The surface that the binder covered on the SUKH-4 immunity protein, from a Micrococcaceae toxin-antitoxin system, consisted mainly of a strand and a neighbouring helix bearing both hydrophobic and acidic side chains. All structures and binding outcomes described here were computed by a prediction model rather than measured.

Target sequence: MDGEDLKHLLRGVFDTRVFNHGDFNLVYAQPSGAGNPWTIGYRRQPLELLLCPVDLDALPEVPADTSIATVALGNVATLADTGTGYQVETVTGFRTWFEVSGAPRVPLPENLRAHLTALRPGSEEGDDGTLVLEQDEDAEDFHQFMSHFMDTLESYYAETGETVGSGEAGDETGYETDETPEPAASGDHRP

Starting minibinder, 65 residues: VSRLRRRPGGDGRRRVIQIIIFDEDFTEEDFERALEYIERMFERFPDMNWTVIFVADPGSRRRRR

Co-folded model of the target and the binder:
Amino acid sequence: MDGEDLKHLLRGVFDTRVFNHGDFNLVYAQPSGAGNPWTIGYRRQPLELLLCPVDLDALPEVPADTSIATVALGNVATLADTGTGYQVETVTGFRTWFEVSGAPRVPLPENLRAHLTALRPGSEEGDDGTLVLEQDEDAEDFHQFMSHFMDTLESYYAETGETVGSGEAGDETGYETDETPEPAASGDHRP
Amino acid sequence: VSRLRRRPGGDGRRRVIQIIIFDEDFTEEDFERALEYIERMFERFPDMNWTVIFVADPGSRRRRR
């Protein structure tokens, strides 16, 4: 069995759930702590992430009710880069914590292991029931995409320019308040 | 839209963007609760670079209440 075979299987699952799937780059993501892995599709135009849950115990079968989570500029509630991974929350209540490494070690339940072995009898395999999925270039591209997504998200709201608590800016040791030079409050009036 | 930023003095480039959306009927008390929540998050995760964006529901400027 081969990491490329697992990638092709995961791509196939993503493709059955996503309309216009050819527009997306994919990475494999592992949960930070408890949770499921993801196949994450991402694209710059329109700017979005699609998180397709991976059920390693069910593969190569795909549950009919698999639901894709969509993350776009307009529905983000929290987006964090923690240095080791990411936290994503949407206004609709979707929440996940995940990491994207260049060479994740993927555990292979027996059905998945048997399936991958049948595709390439005698191929290289992990002895401890795991497979290294080499994705160095895709992971690096994903991290660059996420930096771009976060930068764009900040700009997405910048046009109003209002500053909350404008007096606390300028604390060089703690935090700063920033404002865009926009007349953001001009449309408001009081009875 | 208003924003609050916190930049700790550490070298980390870890960052959080958080969007807090208020209903069109929000009050100063709602805003104060949001600030208390944010202060707790700053204390709990002191090494993160925060950008907090406050968005009021853009409903009609002529508010019908």
């Amino acid at each position: 069995m081969d990491g490329e075979d697992l990638k092709h299987l995961l791509r196939g699952v993503f493709d059955t759930r996503v309309f216009n799937h050819g527009d997306f780059n994919l990475v494999y993501a592992q949960p930070s702590g408890a949770g499921n892995p993801w196949t994450i599709g991402y694209r710059r135009q329109p700017l979005e992430l699609l998180l397709c849950p991976v059920d390693l115990d069910a593969l190569p079968e795909v549950p009919a009710d698999t639901s894709i989570a969509t993350v776009a500029l307009g529905n983000v509630a929290t987006l964090a880069d923690t240095g080791t991974g990411y936290q994503v929350e949407t206004v609709t209540g979707f929440r996940t914590w995940f990491e994207v490494s260049g060479a994740p070690r993927v555990p292979l339940p027996e059905n998945l292991r048997a399936h991958l072995t049948a595709l390439r009898p005698g191929s290289e395999e992990g002895d401890d029931g795991t497979l290294v999925l080499e994705q160095d270039e895709d992971a690096e591209d994903f991290h660059q995409f996420m930096s771009h997504f976060m930068d764009t998200l900040e700009s997405y709201y910048a046009e109003t320019g209002e500053t909350v608590g404008s007096g606390e800016a300028g604390d060089e040791t703690g935090y700063e308040t920033d404002e865009t030079p926009e007349p953001a409050a001009s449309g408001d009036h009081r009875p | 839209v208003s924003r609050l930023r916190r930049r700790p003095g550490g070298d980390g480039r870890r960052r959080v963007i958080q969007i807090i959306i208020f209903d069109e009927d929000f009050t100063e008390e709602d805003f104060e609760r949001a600030l208390e929540y944010i202060e707790r998050m700053f204390e709990r995760f002191p090494d993160m670079n925060w950008t907090v964006i406050f968005v009021a529901d853009p409903g009609s400027r002529r508010r019908r209440r």

The binder's second strand paired with the target strand, with backbone hydrogen bonds from R15, I17 and I19 to target D81, L79 and A77. The side chains of those binder residues rested on the target helix, which the binder's first and third strands also touched. Each mutant was made from, and compared with, the best design so far, called the template.

The first mutant combined R14A, R15F, I19L and I53L, and ranked far worse than the starting design. In the template, R14 lay against target T82, R15 formed salt bridges with target D151 and E154, and both isoleucines touched target Y157. The model could not place the mutant reliably. Losing the charge opposite the acidic pair was a plausible cause, though no mutation was isolated.

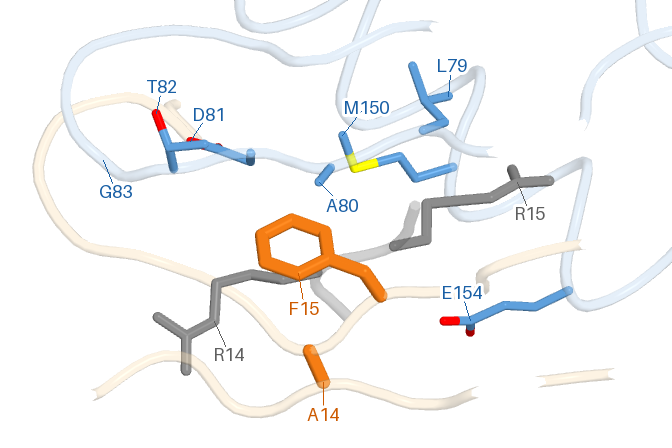
Binder R15F and R14A near target D81, T82, M150 and E154, with old side chains gray, new ones orange and target residues blue. Dashes in these pictures mark polar contacts in a single prediction; the text follows the consensus of the predictions, so the two can differ.

Q18E with F31W left predicted binding about the same. On the second strand, E18 made a hydrogen bond to target T78, which glutamine had only grazed. In the binder's helix, W31 lost the contact that phenylalanine had with target V164. The pose shifted, and gain and loss may have cancelled.

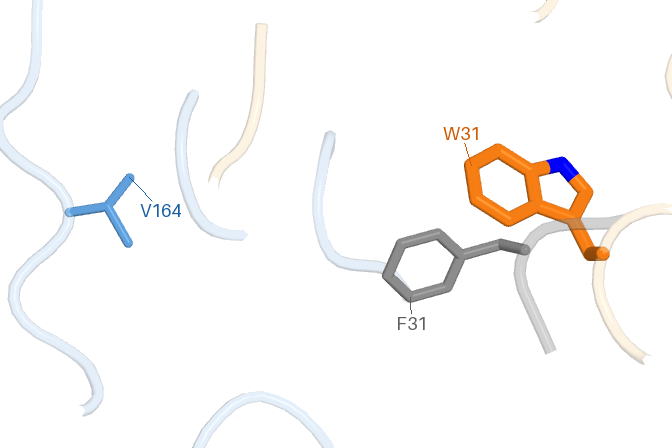
Binder F31W with target V164.

A mutant carrying R15P, Q18E, E39L and R61H came out behind in the prediction. P15 kept a backbone hydrogen bond with target D81 and contact with target M150, but lost the salt bridges, which probably contributed. E18 only brushed the target strand this time, and binder positions 39 and 61 had no lasting contact before or after.

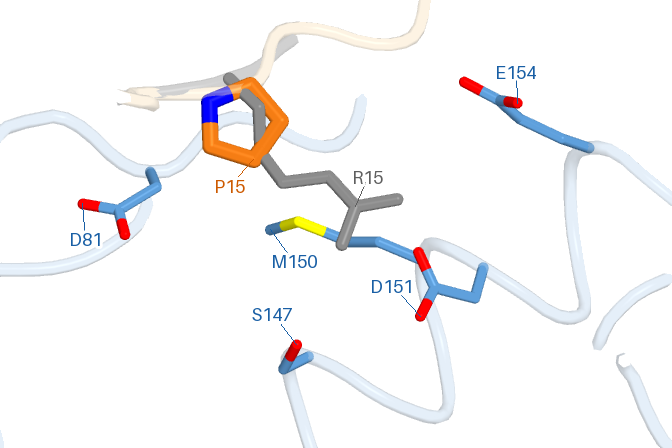
Binder R15P among target D81, M150, D151 and E154.

With R14K and Q18K, both on the second strand, the modelled interaction got stronger. K14 lay against target T82 as arginine had, while K18 gained a hydrogen bond to target T78, and the pose shifted. Glutamate had made such a bond without a net benefit, so the bond alone was an incomplete explanation; added positive charge may have suited this acidic target. The pair was carried forward in the new template.

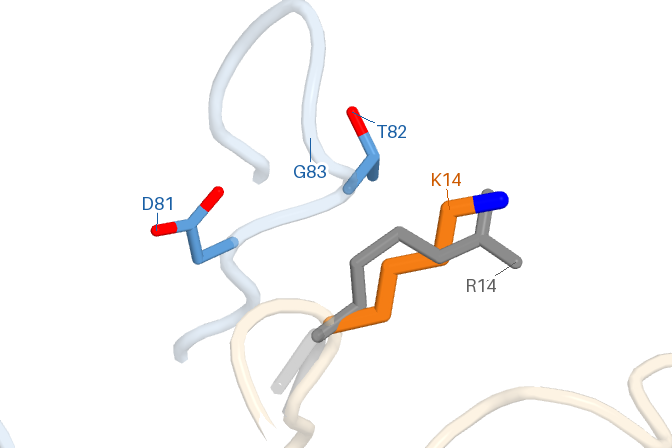
Binder R14K beside target D81, T82 and G83.

D23W and E39D made the design far less likely to bind, by the model. Loop residue D23 had no consistent target contact, and helix residue E39 had only skimmed target Y175. The mutant had no reliable pose, and the old contacts did not explain so large a loss.

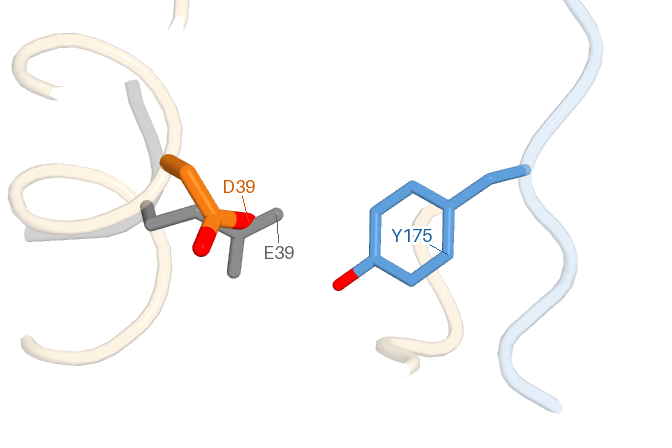
Binder E39D near target Y175, with the mutant laid onto the template's pose.

The combination of R3I, K14R, F42K and T51V ranked worse. I3 lost the arginine's hydrogen bond to the backbone of target E154, and V51, lacking a hydroxyl, still touched that glutamate but no longer bonded to it. K42 gave up the phenylalanine's contact with target Y175, while the restored R14 made a backbone bond with target D81. The binder sat differently, perhaps because its polar links to the target helix had thinned.

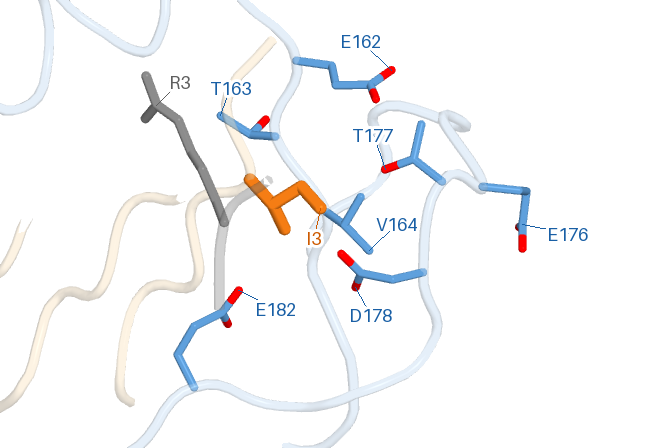
Binder R3I with target E162, V164, E176 and D178.

For S2L with I38A, predicted binding was weaker. On the first strand, S2 had donated a hydrogen bond to the backbone of target D178; in a shifted pose, L2 leaned on target Y175 instead. Binder position 38 held no regular target contact in either form, so trimming it may have cost packing within the binder.

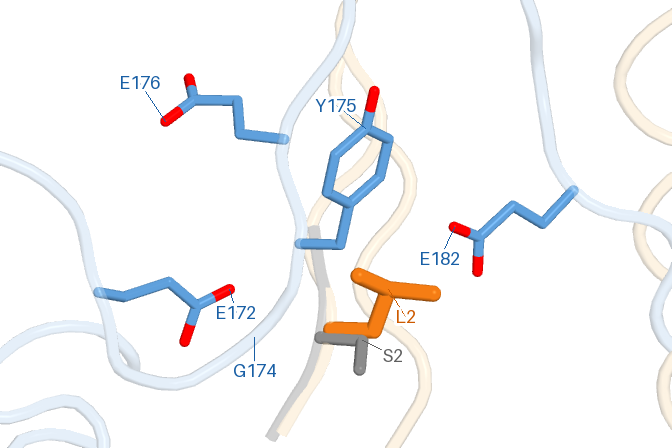
Binder S2L near target Y175 and E176, with the template laid onto the mutant's pose.

S2F, K14H, I19M and T51R together came out far behind in the prediction. F2 moved to target G170 and D171, and H14 met target D81 and G83. M19 kept the strand pairing and helix contacts but lost the isoleucine's contact with target V76, while R51 formed a salt bridge with target E154. These contacts did not account for the drop, although replacing the strand-favoring isoleucine and threonine may have loosened the binder's sheet.

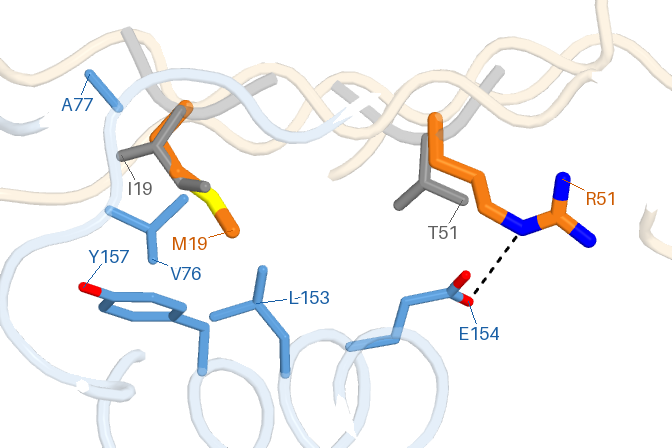
Binder I19M and T51R with target V76, A77, L153, E154 and Y157, the template laid onto the mutant's pose.

The mutant with S2L, R6K, R13N and A56S was more likely to bind, by the model. Here L2 settled against Y157, T160 and G161 on the target helix, where the tyrosine ring offered a suitable partner for leucine. K6 formed a salt bridge with target E154, whereas R6 had only brushed target Y175. In the shifted pose, binder R5 lost its own bridge to that glutamate, and I19 left target L153. N13 grazed target D81, and S56 made no lasting contact.

Because S2L had also appeared in a losing mutant, the benefit was probably tied to the rearranged first strand rather than to leucine alone. All four mutations entered the template.

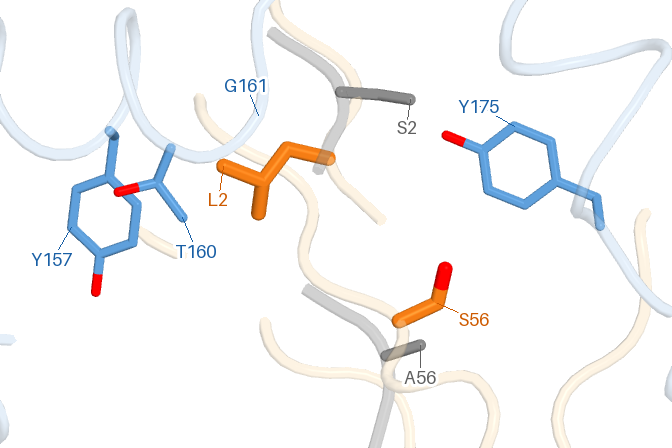
Binder S2L and A56S with target Y157, T160, G161 and Y175, the preceding template laid onto the mutant's pose.

With I21F and E32Q, the modelled interaction got weaker. On the second strand, I21 had scarcely reached target V91, whereas F21 pressed against both V91 and Y157 of the target. Binder position 32 remained without a stable contact. The pose was different, suggesting that the larger ring fitted only by displacing the binder.

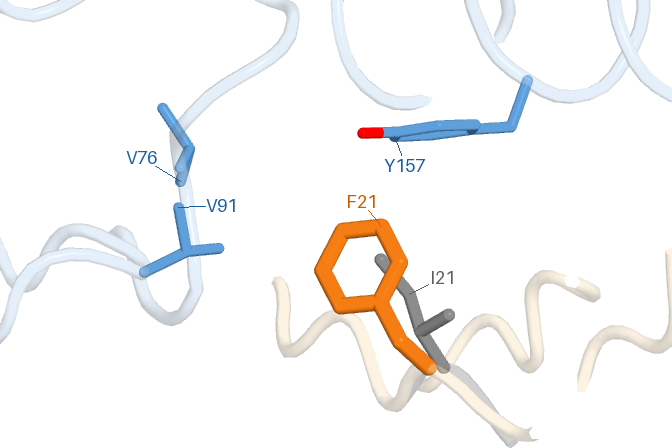
Binder I21F near target V76, V91 and Y157, with the template laid onto the mutant's pose.

N49Y and V55I, both on the third strand, ranked far worse. I55 made fuller contact with target Y157 than valine had, and neither residue at binder position 49 engaged the target. Meanwhile, binder L2 lost target Y157 and K6 lost its salt bridge. The extra bulk may have competed with the first strand for the tyrosine.

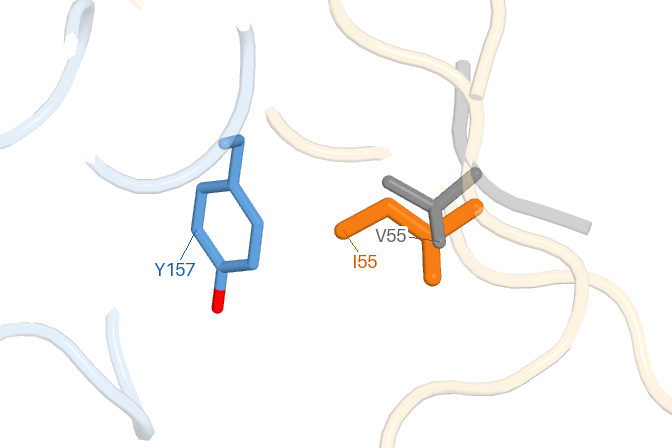
Binder V55I beside target Y157, with the template laid onto the mutant's pose.

R15L with R62K gave much weaker predicted binding. L15 preserved the backbone bond to target D81 and the contact with target M150, but could not form salt bridges with target D151 and E154, and the binder adopted a different pose. Since binder loop position 62 had no persistent contact, the lost bridges were the likelier cause.

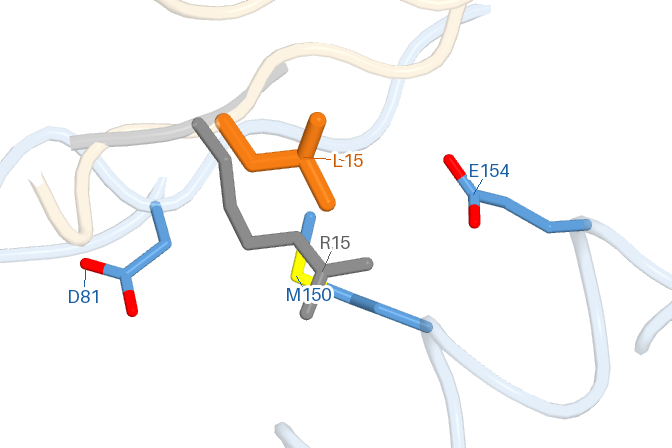
Binder R15L with target D81, M150 and E154, the template laid onto the mutant's pose.

After I17S and D30N, the design was far less likely to bind, by the model. I17 had sat at the centre of the interface against target M150, L153 and E154, whereas D30, in the binder's helix, had no regular partner on the target. No dependable pose emerged, probably because a small polar serine could not cover that largely hydrophobic patch.

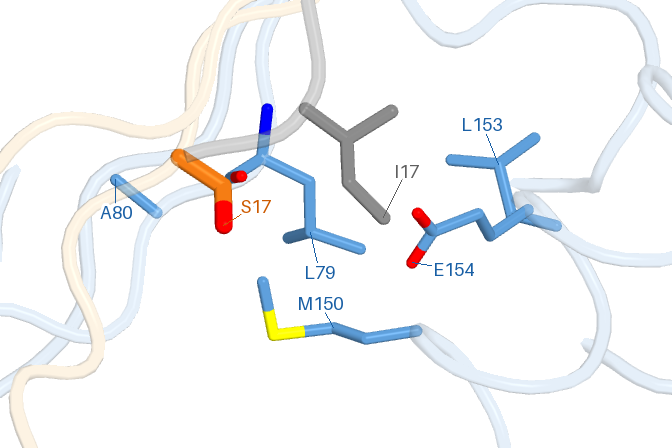
Binder I17S among target L79, M150, L153 and E154, with the mutant laid onto the template's pose.

The set K14L, D23N, F26I and M48F came out far behind in the prediction. L14 still rested on target T82, and F48 joined it there, where methionine had only skimmed target D81. Binder loop positions 23 and 26 still lacked stable contacts. The pose shifted, but the contacts offered no clear reason for the loss.

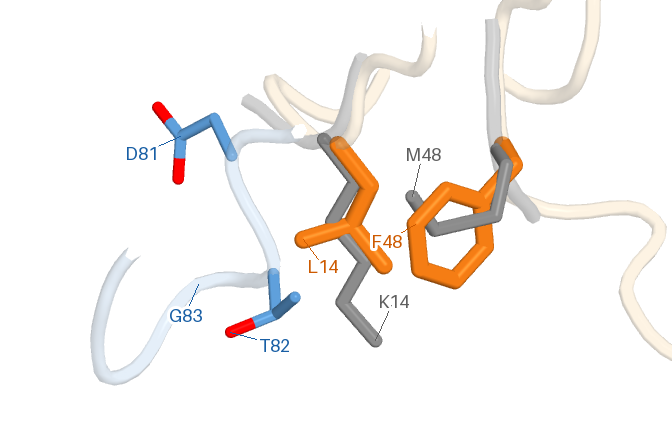
Binder K14L and M48F near target D81, T82 and G83, with the template laid onto the mutant's pose.

R15K and D23E ranked worse. K15 retained the arginine's contacts, including the salt bridges, and E23 did not engage the target. However, the pose shifted: binder L2 left target Y157, and K6 traded its salt bridge for contact with target Y175. Arginine's reach and shape may therefore have mattered as well as its charge.

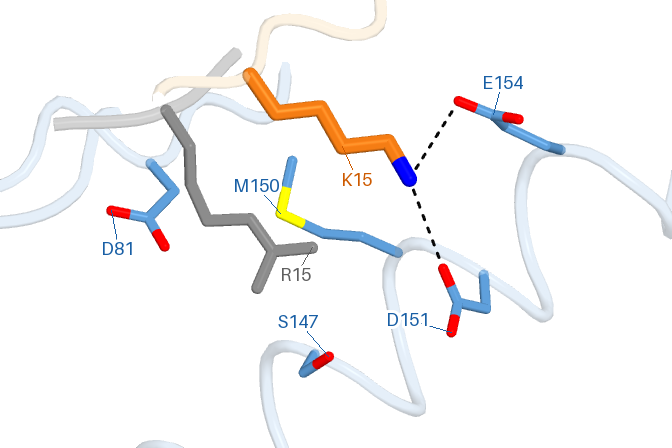
Binder R15K among target D81, M150, D151 and E154.

R3Q with D30E came out about level with the template in the prediction and was not kept. Neither original residue had a lasting target contact, and of the replacements only Q3 brushed the target, at D171. Binder I19 regained target L153 while L2 lost target Y157, possibly an even exchange.

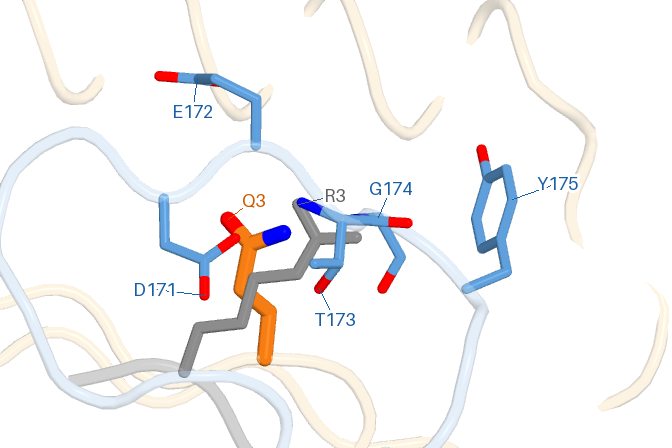
Binder R3Q near target D171 to Y175.

The best design overall carried S2L, R6K, R13N, R14K, Q18K and A56S. It ranked better than the start, and its interface was predicted with confidence.

Final sequence: VLRLRKRPGGDGNKRVIKIIIFDEDFTEEDFERALEYIERMFERFPDMNWTVIFVSDPGSRRRRR

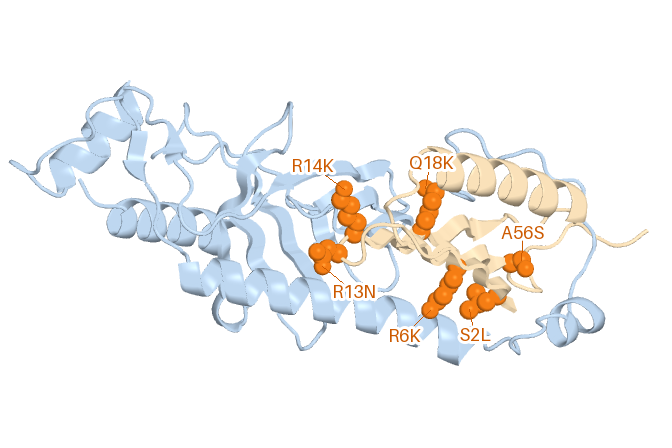
The final complex, with the target pale blue, the binder pale orange and side chains that differ from the start as orange spheres.

The predictions favored a binder strand paired with target A77, L79 and D81, presenting branched hydrophobic side chains: I17 against target M150 and L153, and I19 against target V76 and Y157. They favored arginine at binder position 15, opposite target D151 and E154; every mutant that replaced it fell behind, although each carried other mutations. Around this core, the preferred design placed K6 and the hydroxyl of T51 at target E154, K14 and K18 at target T82 and T78, and aliphatic L2 and I53 on target Y157. The changes to avoid, as far as grouped mutations could show, were an uncharged residue at binder position 15, a small polar one at 17, and extra bulk at 21 or 55, where closer local contact came with a displaced pose and weaker predicted binding.